User: What is the target, and where does the binder sit on it?

Expert: It is a LytTR family transcriptional regulator from Emticicia, possibly just one domain of it. The site runs from a loop near the N-terminus across strands and their connecting turn to a neighbouring helix.

User: Here is the target: MTTPLPNPVIFLNKRTMVYANEITLVEADVNYIKIHFEEKAPLMIAVTLKKIESLFEEHGFLRIHKKFLINLSYANSALLKNETINFPGNVSIKVSRRKRSTLRKNLKKQK

And the starting minibinder, 79 residues long: MSEEKRKEIEKDIEEAIKLMKSYVKEYEKALKKKGLSSSSIKSYKSYIYSEMKKAFIDRLKPDLNEEEFEYFIELLNSL

A model of the two together, with the target as the first chain:
């Protein structure tokens, strides 16, 4: 029997807890972040990406753009096409040459 | 540290504990559904509660000065 492992949690603020492994990416929107999930509707929270970025990075997220943190568990090199990485929900992120190199390096380390 | 800040810290801890206990209760239901033993369930509950406290500390630390953080930690660990 496979033991269910606990999902790591992140407090977005004092009242909102999310499961890190359910999140595909985090998108900045001025003074809000939009949390994208694999299996449910996005969540908007009044907190800045800068305030919570390091918490997410501790859980396998990588900042590849001013507006985006992506979860490396949901990324692979096949999603990176022509300078752009594409996520479900019509989210396309243009990734600079340096960030593409960083992204590929980090994807290899996950394996 | 102002009296207002002290009461704010106390309320934040009280509300976070409620949230964490609710999460542990749902996690316990999932473990029972998987058929784990009582001792295994107790161990996982203790582990996840500890991890949630750490996550809460990590989130609040930047919002508190040194004196406020020391009070926060002492109070959180007393509960």
């Amino acid at each position: 029997m496979t033991t269910p492992l606990p999902n790591p949690v992140i407090f977005l603020n004092k009242r909102t807890m999310v499961y890190a492994n359910e999140i595909t990416l985090v998108e900045a929107d001025v003074n809000y972040i939009k949390i994208h999930f694999e299996e449910k509707a996005p969540l908007m929270i009044a907190v800045t990406l800068k305030k919570i970025e390091s918490l997410f990075e501790e859980h396998g997220f990588l900042r590849i753009h001013k507006k985006f943190l992506i979860n490396l568990s949901y990324a692979n090199s096949a999603l990176l096409k022509n300078e752009t990485i594409n996520f479900p929900g019509n989210v396309s992120i243009k990734v600079s040459r340096r960030k593409r190199s960083t992204l590929r390096k980090n994807l290899k380390k996950q394996k | 540290m102002s009296e207002e800040k002290r009461k704010e810290i106390e309320k934040d801890i009280e509300e976070a504990i409620k949230l964490m206990k609710s999460y542990v209760k749902e996690y316990e239901k999932a473990l029972k559904k998987k058929g784990l033993s009582s001792s295994s369930i107790k161990s996982y509950k203790s582990y996840i509660y500890s991890e949630m406290k750490k996550a809460f500390i990590d989130r609040l630390k930047p919002d508190l000065n040194e004196e406020e953080f020391e009070y926060f930690i002492e109070l959180l660990n007393s509960l």

How should I read your answers?

Expert: Every structure and binding outcome here is computed, and none is measured. Each round makes a change to the template, meaning the best design so far, and is judged against it.

User: The first change is Phe56Tyr, in the binder's second helix, where the ring rests on target Phe11. Does the variant bind better or worse?

Expert: Neither; predicted binding is about the same. Tyrosine also rests on target Phe11, so the added hydroxyl seems to matter little. The template stays.

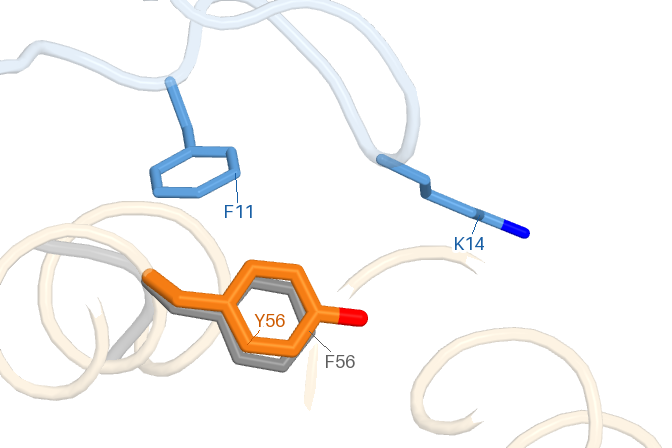
Phe56Tyr beside target Phe11 and Lys14, with the old side chain gray, the new one orange and target residues blue. Each close-up shows one of several predicted models, with close polar atoms joined by dashes; a bond that most other predictions lack is treated as absent in the text.

User: Asp12, in the first helix, forms salt bridges with target Lys14 and Arg15. Does Asp12Leu retain, exceed or fall short of the template's binding?

Expert: It falls far short in the prediction and is dropped. The variant has no reliable placement on the target, so its contacts are unknown. Leucine cannot pair with those positive charges, which suggests the aspartate is an anchor.

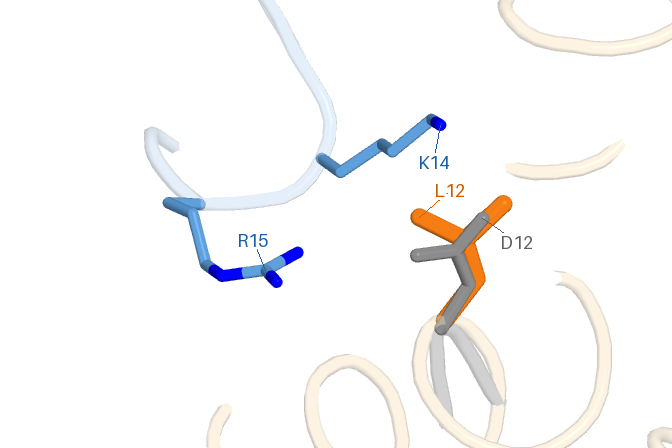
Asp12Leu overlaid on the template's pose, with target Lys14 and Arg15.

User: Asp58, in the second helix, lies near the target's Glu58, another negative charge. Does Asp58Met make the binder stickier?

Expert: Yes, it is predicted to be stickier, and it becomes the template. Methionine only grazes target Leu55 and Glu58, so the gain probably comes more from relieving repulsion than from new packing.

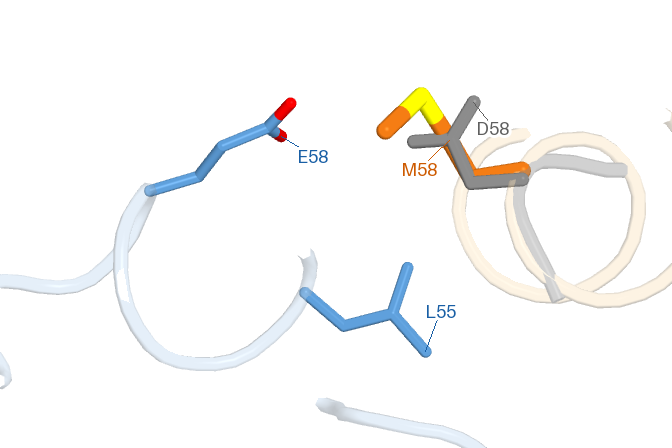
Asp58Met with target Leu55 and Glu58.

User: Leu19, in the first helix, lies against target Met17. How would you characterise Leu19Arg?

Expert: Very unfavourable: modelled binding suffers badly, and the change is discarded. The arginine sits against target Arg15 instead. It likely pays twice, giving up a hydrophobic contact and bringing two positive charges together.

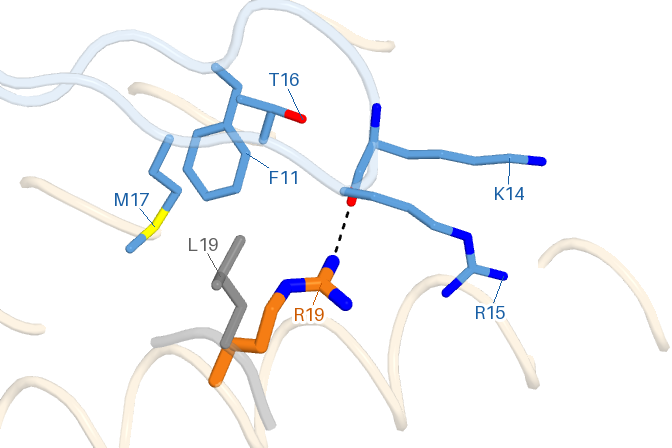
Leu19Arg among target Phe11, Lys14, Arg15 and Met17.

User: Arg59, in the second helix, touches target Phe11, Leu12 and Leu55, hydrogen-bonds to that Leu12's backbone and lies against the similarly charged Lys51. Your call on Arg59Tyr: keep, cut or indifferent?

Expert: Indifferent; computed binding is flat, so arginine stays. Tyrosine contacts target Phe11, Asn13, Lys51 and Leu55. The hydrogen bond goes, as does binder Glu15's salt bridge to target Arg15, but ring packing and reduced repulsion may compensate.

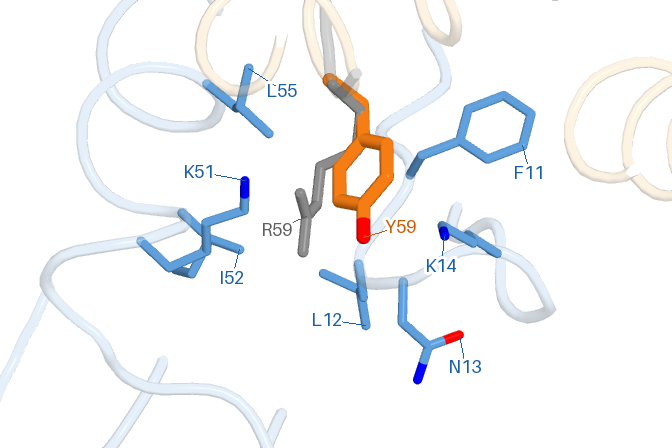
Arg59Tyr with target Phe11, Leu12, Asn13, Lys51 and Leu55.

User: Met20, in the first helix, touches target Phe11. Is binding stronger or weaker with Met20Trp?

Expert: Weaker, by prediction, so methionine stays. Tryptophan still reaches target Phe11, but nearby contacts shift, and binder Tyr23 loses its hydrogen bond to the backbone of target Met17. The rigid double ring may be too bulky here.

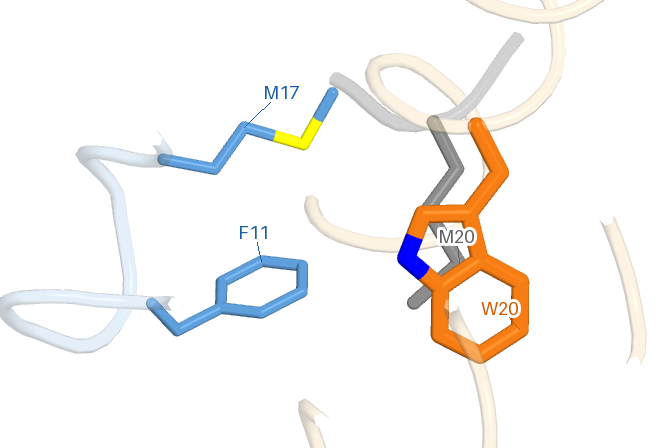
Met20Trp with target Phe11 and Met17.

User: Pro62, in the second helix, has no consistent contact with the target. Would Pro62Leu bind better or worse?

Expert: Far better; predicted binding improves sharply, making this the new template. Leucine nestles against Lys51, Ile52 and Leu55 on the target's helix. It probably buries hydrophobic surface that proline left unused, and replacing proline may also steady the binder's helix.

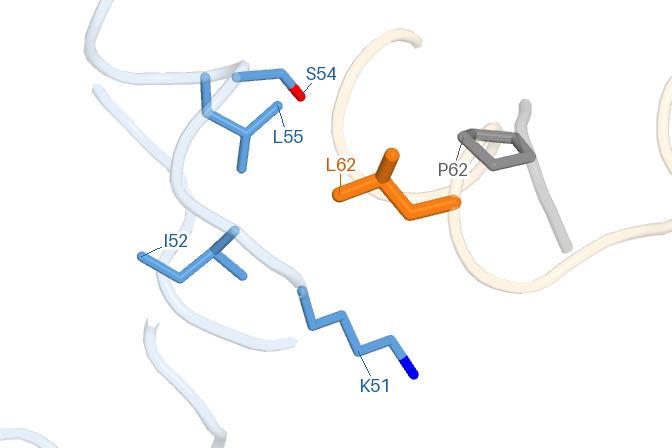
Pro62Leu with target Lys51, Ile52, Ser54 and Leu55.

User: Ile48, also in the second helix, touches target Pro6. How does Ile48Phe measure up to the template?

Expert: It exceeds the template's computed binding and is carried forward. The ring keeps target Pro6 and extends to Val9 and Tyr19, apparently filling a hydrophobic patch that isoleucine could not span.

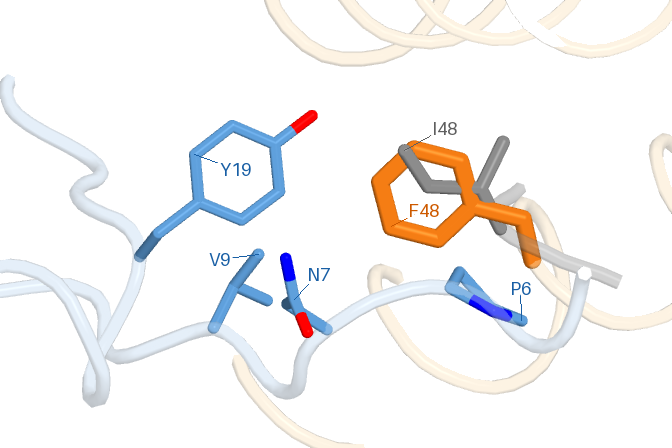
Ile48Phe with target Pro6, Asn7, Val9 and Tyr19.

User: Ala55, in the same helix, sits against target Val9 and Phe11. Is Ala55Leu stickier?

Expert: No, it is expected to be less sticky, so alanine stays. Leucine touches the same residues, while binder Phe48 loses target Tyr19 and binder Arg59 loses target Leu55. Extra bulk in a snug spot plausibly pushes the helix out of position.

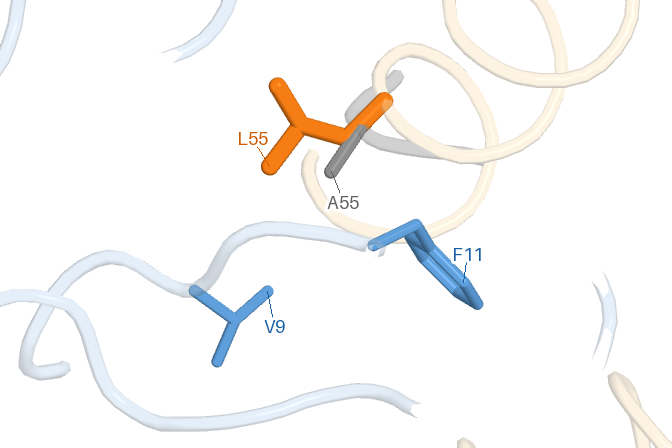
Ala55Leu with target Val9 and Phe11.

User: Leu31, in the first helix, rests on target Pro4. What is the effect of Leu31Phe?

Expert: Neutral: modelled binding is essentially unaltered, and leucine remains. The ring only brushes target Pro4, and binder Met52 slips off target Val9. This edge of the site seems to offer little reward for a larger side chain.

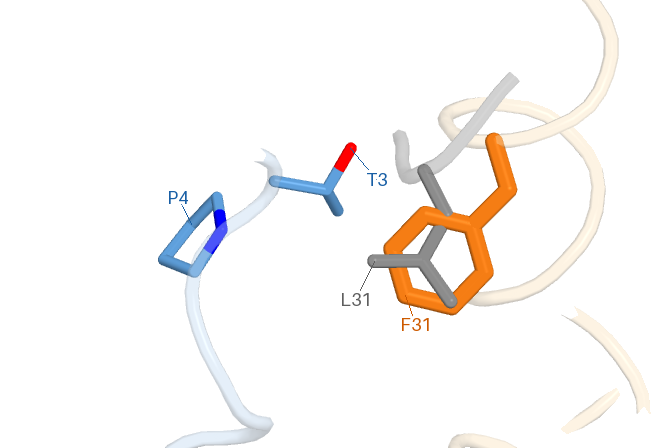
Leu31Phe with target Thr3 and Pro4.

User: Met52, in the second helix, covers target Val9 and Met17. Keep, cut or indifferent on Met52Arg?

Expert: Cut; predicted binding worsens. Arginine keeps both contacts and adds a hydrogen bond to the backbone of target Asn7, but binder Phe48 loses target Val9 and Tyr19. A charged group in this hydrophobic patch probably costs more than the bond returns.

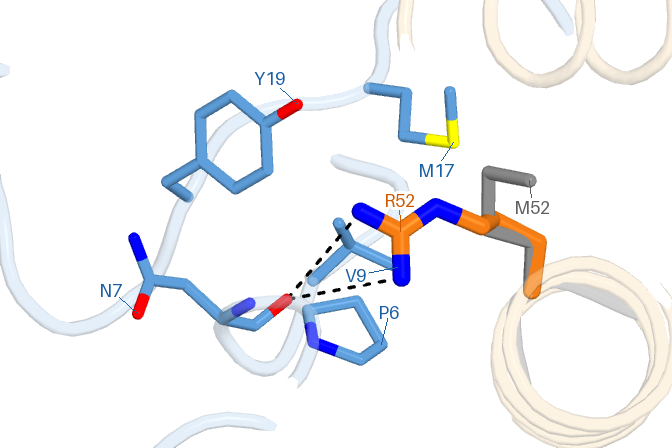
Met52Arg with target Pro6, Asn7, Val9, Met17 and Tyr19.

User: Tyr27, in the first helix, lies on target Leu5 and Pro6 and hydrogen-bonds to the backbone of target Pro4. Stronger or weaker with Tyr27Thr?

Expert: Neither; the two are computed to be about equal, and tyrosine stays. Threonine gives up those contacts and just skims target Tyr19. Binder Tyr44 picks up target Thr3 and Pro6, which may offset the loss.

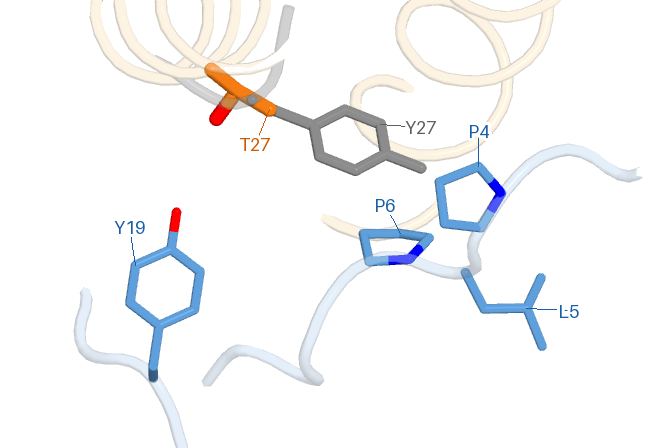
Tyr27Thr with target Pro4, Leu5, Pro6 and Tyr19.

User: Lys34, late in the first helix, hardly reaches target Pro4. Does Lys34Glu bind better or worse?

Expert: Predicted binding is about the same, so the template stands. Glutamate makes no lasting target contact, and with no charged partner there, reversing the charge presumably counts for little.

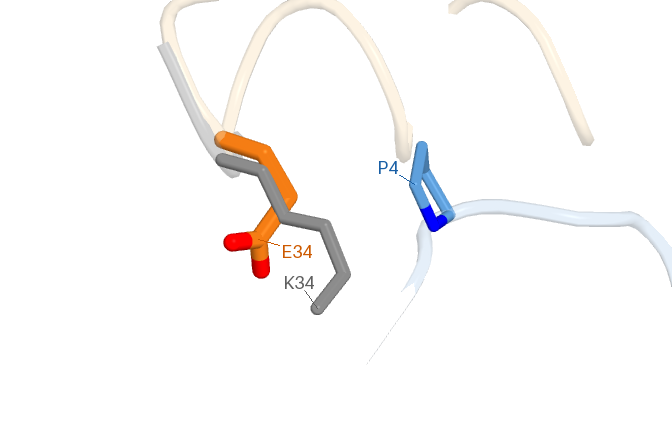
Lys34Glu near target Pro4.

User: Glu15, in the first helix, leans on target Arg15. Does Glu15Asp retain, exceed or fall short of the template's binding?

Expert: It retains it in the prediction and is not adopted. Aspartate keeps the contact and forms a salt bridge with target Arg15. That pairing may add little because binder Asp12 already engages the same arginine.

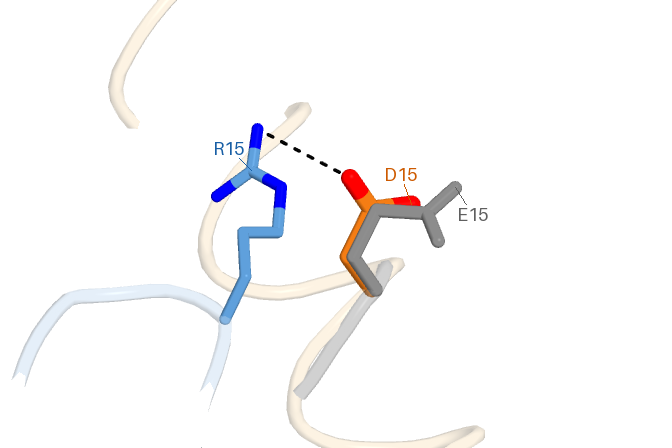
Glu15Asp with target Arg15.

User: Leu36, in the loop between the binder's helices, touches target Pro4. Is Leu36Pro any stickier?

Expert: No, it is modelled as about equally sticky, and leucine stays. Proline makes only glancing contact with target Pro4, suggesting that close packing here contributes little.

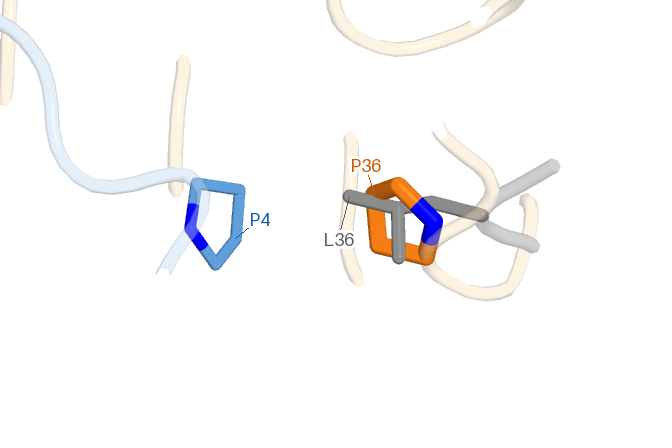
Leu36Pro near target Pro4.

User: In the current template, Arg59 touches target Phe11, Leu12, Asn13 and Leu55, with its backbone bond to Leu12 and target Lys51 still nearby. How would you characterise Arg59Gln?

Expert: Neutral: computed binding holds level, and arginine remains. Glutamine hydrogen-bonds to the backbone of target Phe11 and Leu12 and touches Phe11, Asn13 and Lys14. That lysine trades its salt bridges with binder Glu8 and Asp12 for one with binder Asp63. The gains and losses seem to cancel.

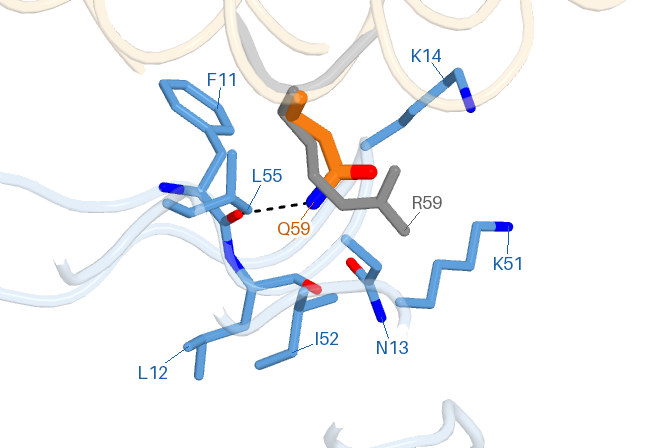
Arg59Gln with target Phe11, Leu12, Asn13, Lys14 and Lys51.

User: Back to binder Glu15, which rests against target Arg15. What is your call on Glu15Lys?

Expert: Indifferent; predicted binding is flat, so glutamate stays. Lysine lies against the target's arginine despite their matching charges. With aspartate also neutral, charge seems unimportant at this position, perhaps because water screens it.

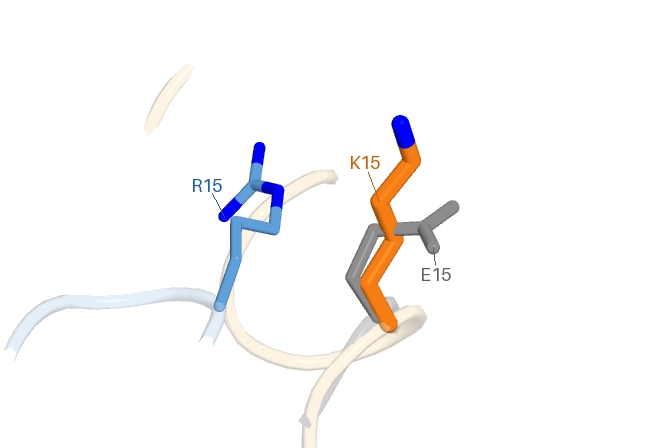
Glu15Lys with target Arg15.

User: Now Arg59Lys, replacing the arginine that spans target Phe11, Leu12, Asn13 and Leu55 and bonds to Leu12's backbone. Stronger or weaker?

Expert: Weaker in the model, so it is left out. Lysine touches only target Phe11 and Leu12 and loses the hydrogen bond, while binder Leu62 comes away from target Lys51 and Ile52. Tyrosine offered broad packing and glutamine offered backbone bonds; lysine may fall behind because it supplies neither.

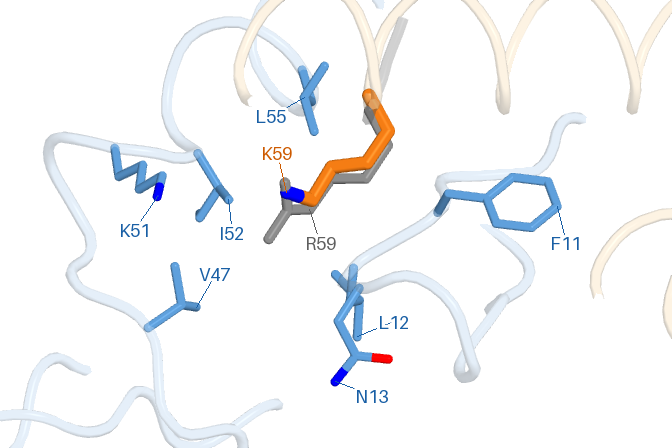
Arg59Lys with target Phe11, Leu12, Asn13, Lys51, Ile52 and Leu55.

User: Tyr44, in the second helix, touches target Pro4 and Leu5. Better or worse with Tyr44Ile?

Expert: Neither; it is predicted to bind about as well, and tyrosine stays. Isoleucine keeps only target Pro4, while binder Tyr27 gains packing on that proline and a hydrogen bond to the backbone of target Leu5. Neighbours seem able to cover for one another along this loop.

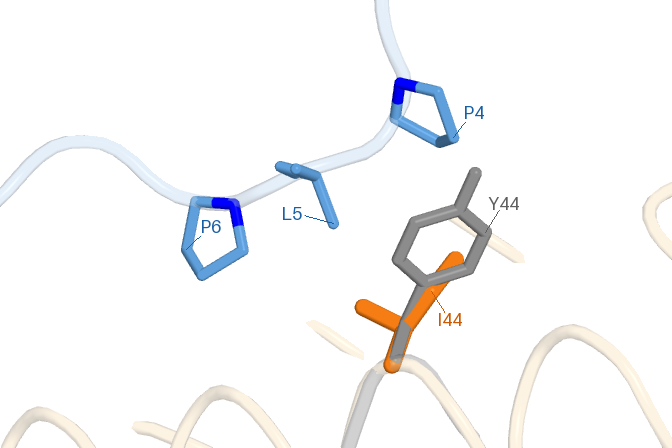
Tyr44Ile with target Pro4, Leu5 and Pro6.

User: Which design comes out best overall?

Expert: The one carrying Ile48Phe + Asp58Met + Pro62Leu. It is predicted to bind far better than the starting design, with a confidently modelled interface, though real binding remains unknown.

Its sequence is: MSEEKRKEIEKDIEEAIKLMKSYVKEYEKALKKKGLSSSSIKSYKSYFYSEMKKAFIMRLKLDLNEEEFEYFIELLNSL

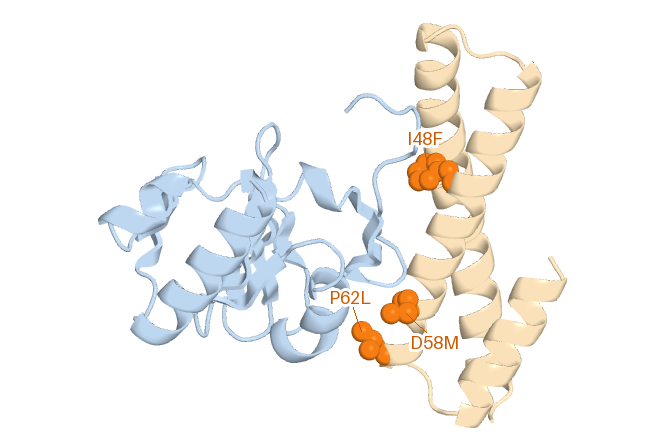
The final complex, with the target pale blue, the binder pale orange and the side chains that differ from the start as orange spheres.

User: So what does this target want from a binder?

Expert: The predictions favour a well-fitted hydrophobic face with an acidic anchor beside it. On the binder, Phe48 covers target Pro6, Val9 and Tyr19, Leu19 and Met52 meet target Met17, and Leu62 reaches the target's helix at Lys51, Ile52 and Leu55. Around target Phe11, they favour a small residue at binder position 55, methionine over tryptophan at 20, and either phenylalanine or tyrosine at 56.

For the polar positions, they favour binder Asp12 facing target Lys14 and Arg15, and an uncharged residue such as methionine at 58, near the target's Glu58. Binder position 59 accepts arginine, glutamine or tyrosine, apparently needing backbone hydrogen bonds or broad packing. Binder positions 15, 27, 31, 34, 36 and 44 tolerate the single changes tried.

What the predictions warn against most is losing the binder's Asp12 or putting arginine at 19, followed by arginine at 52, lysine at 59 and extra bulk at 20 or 55.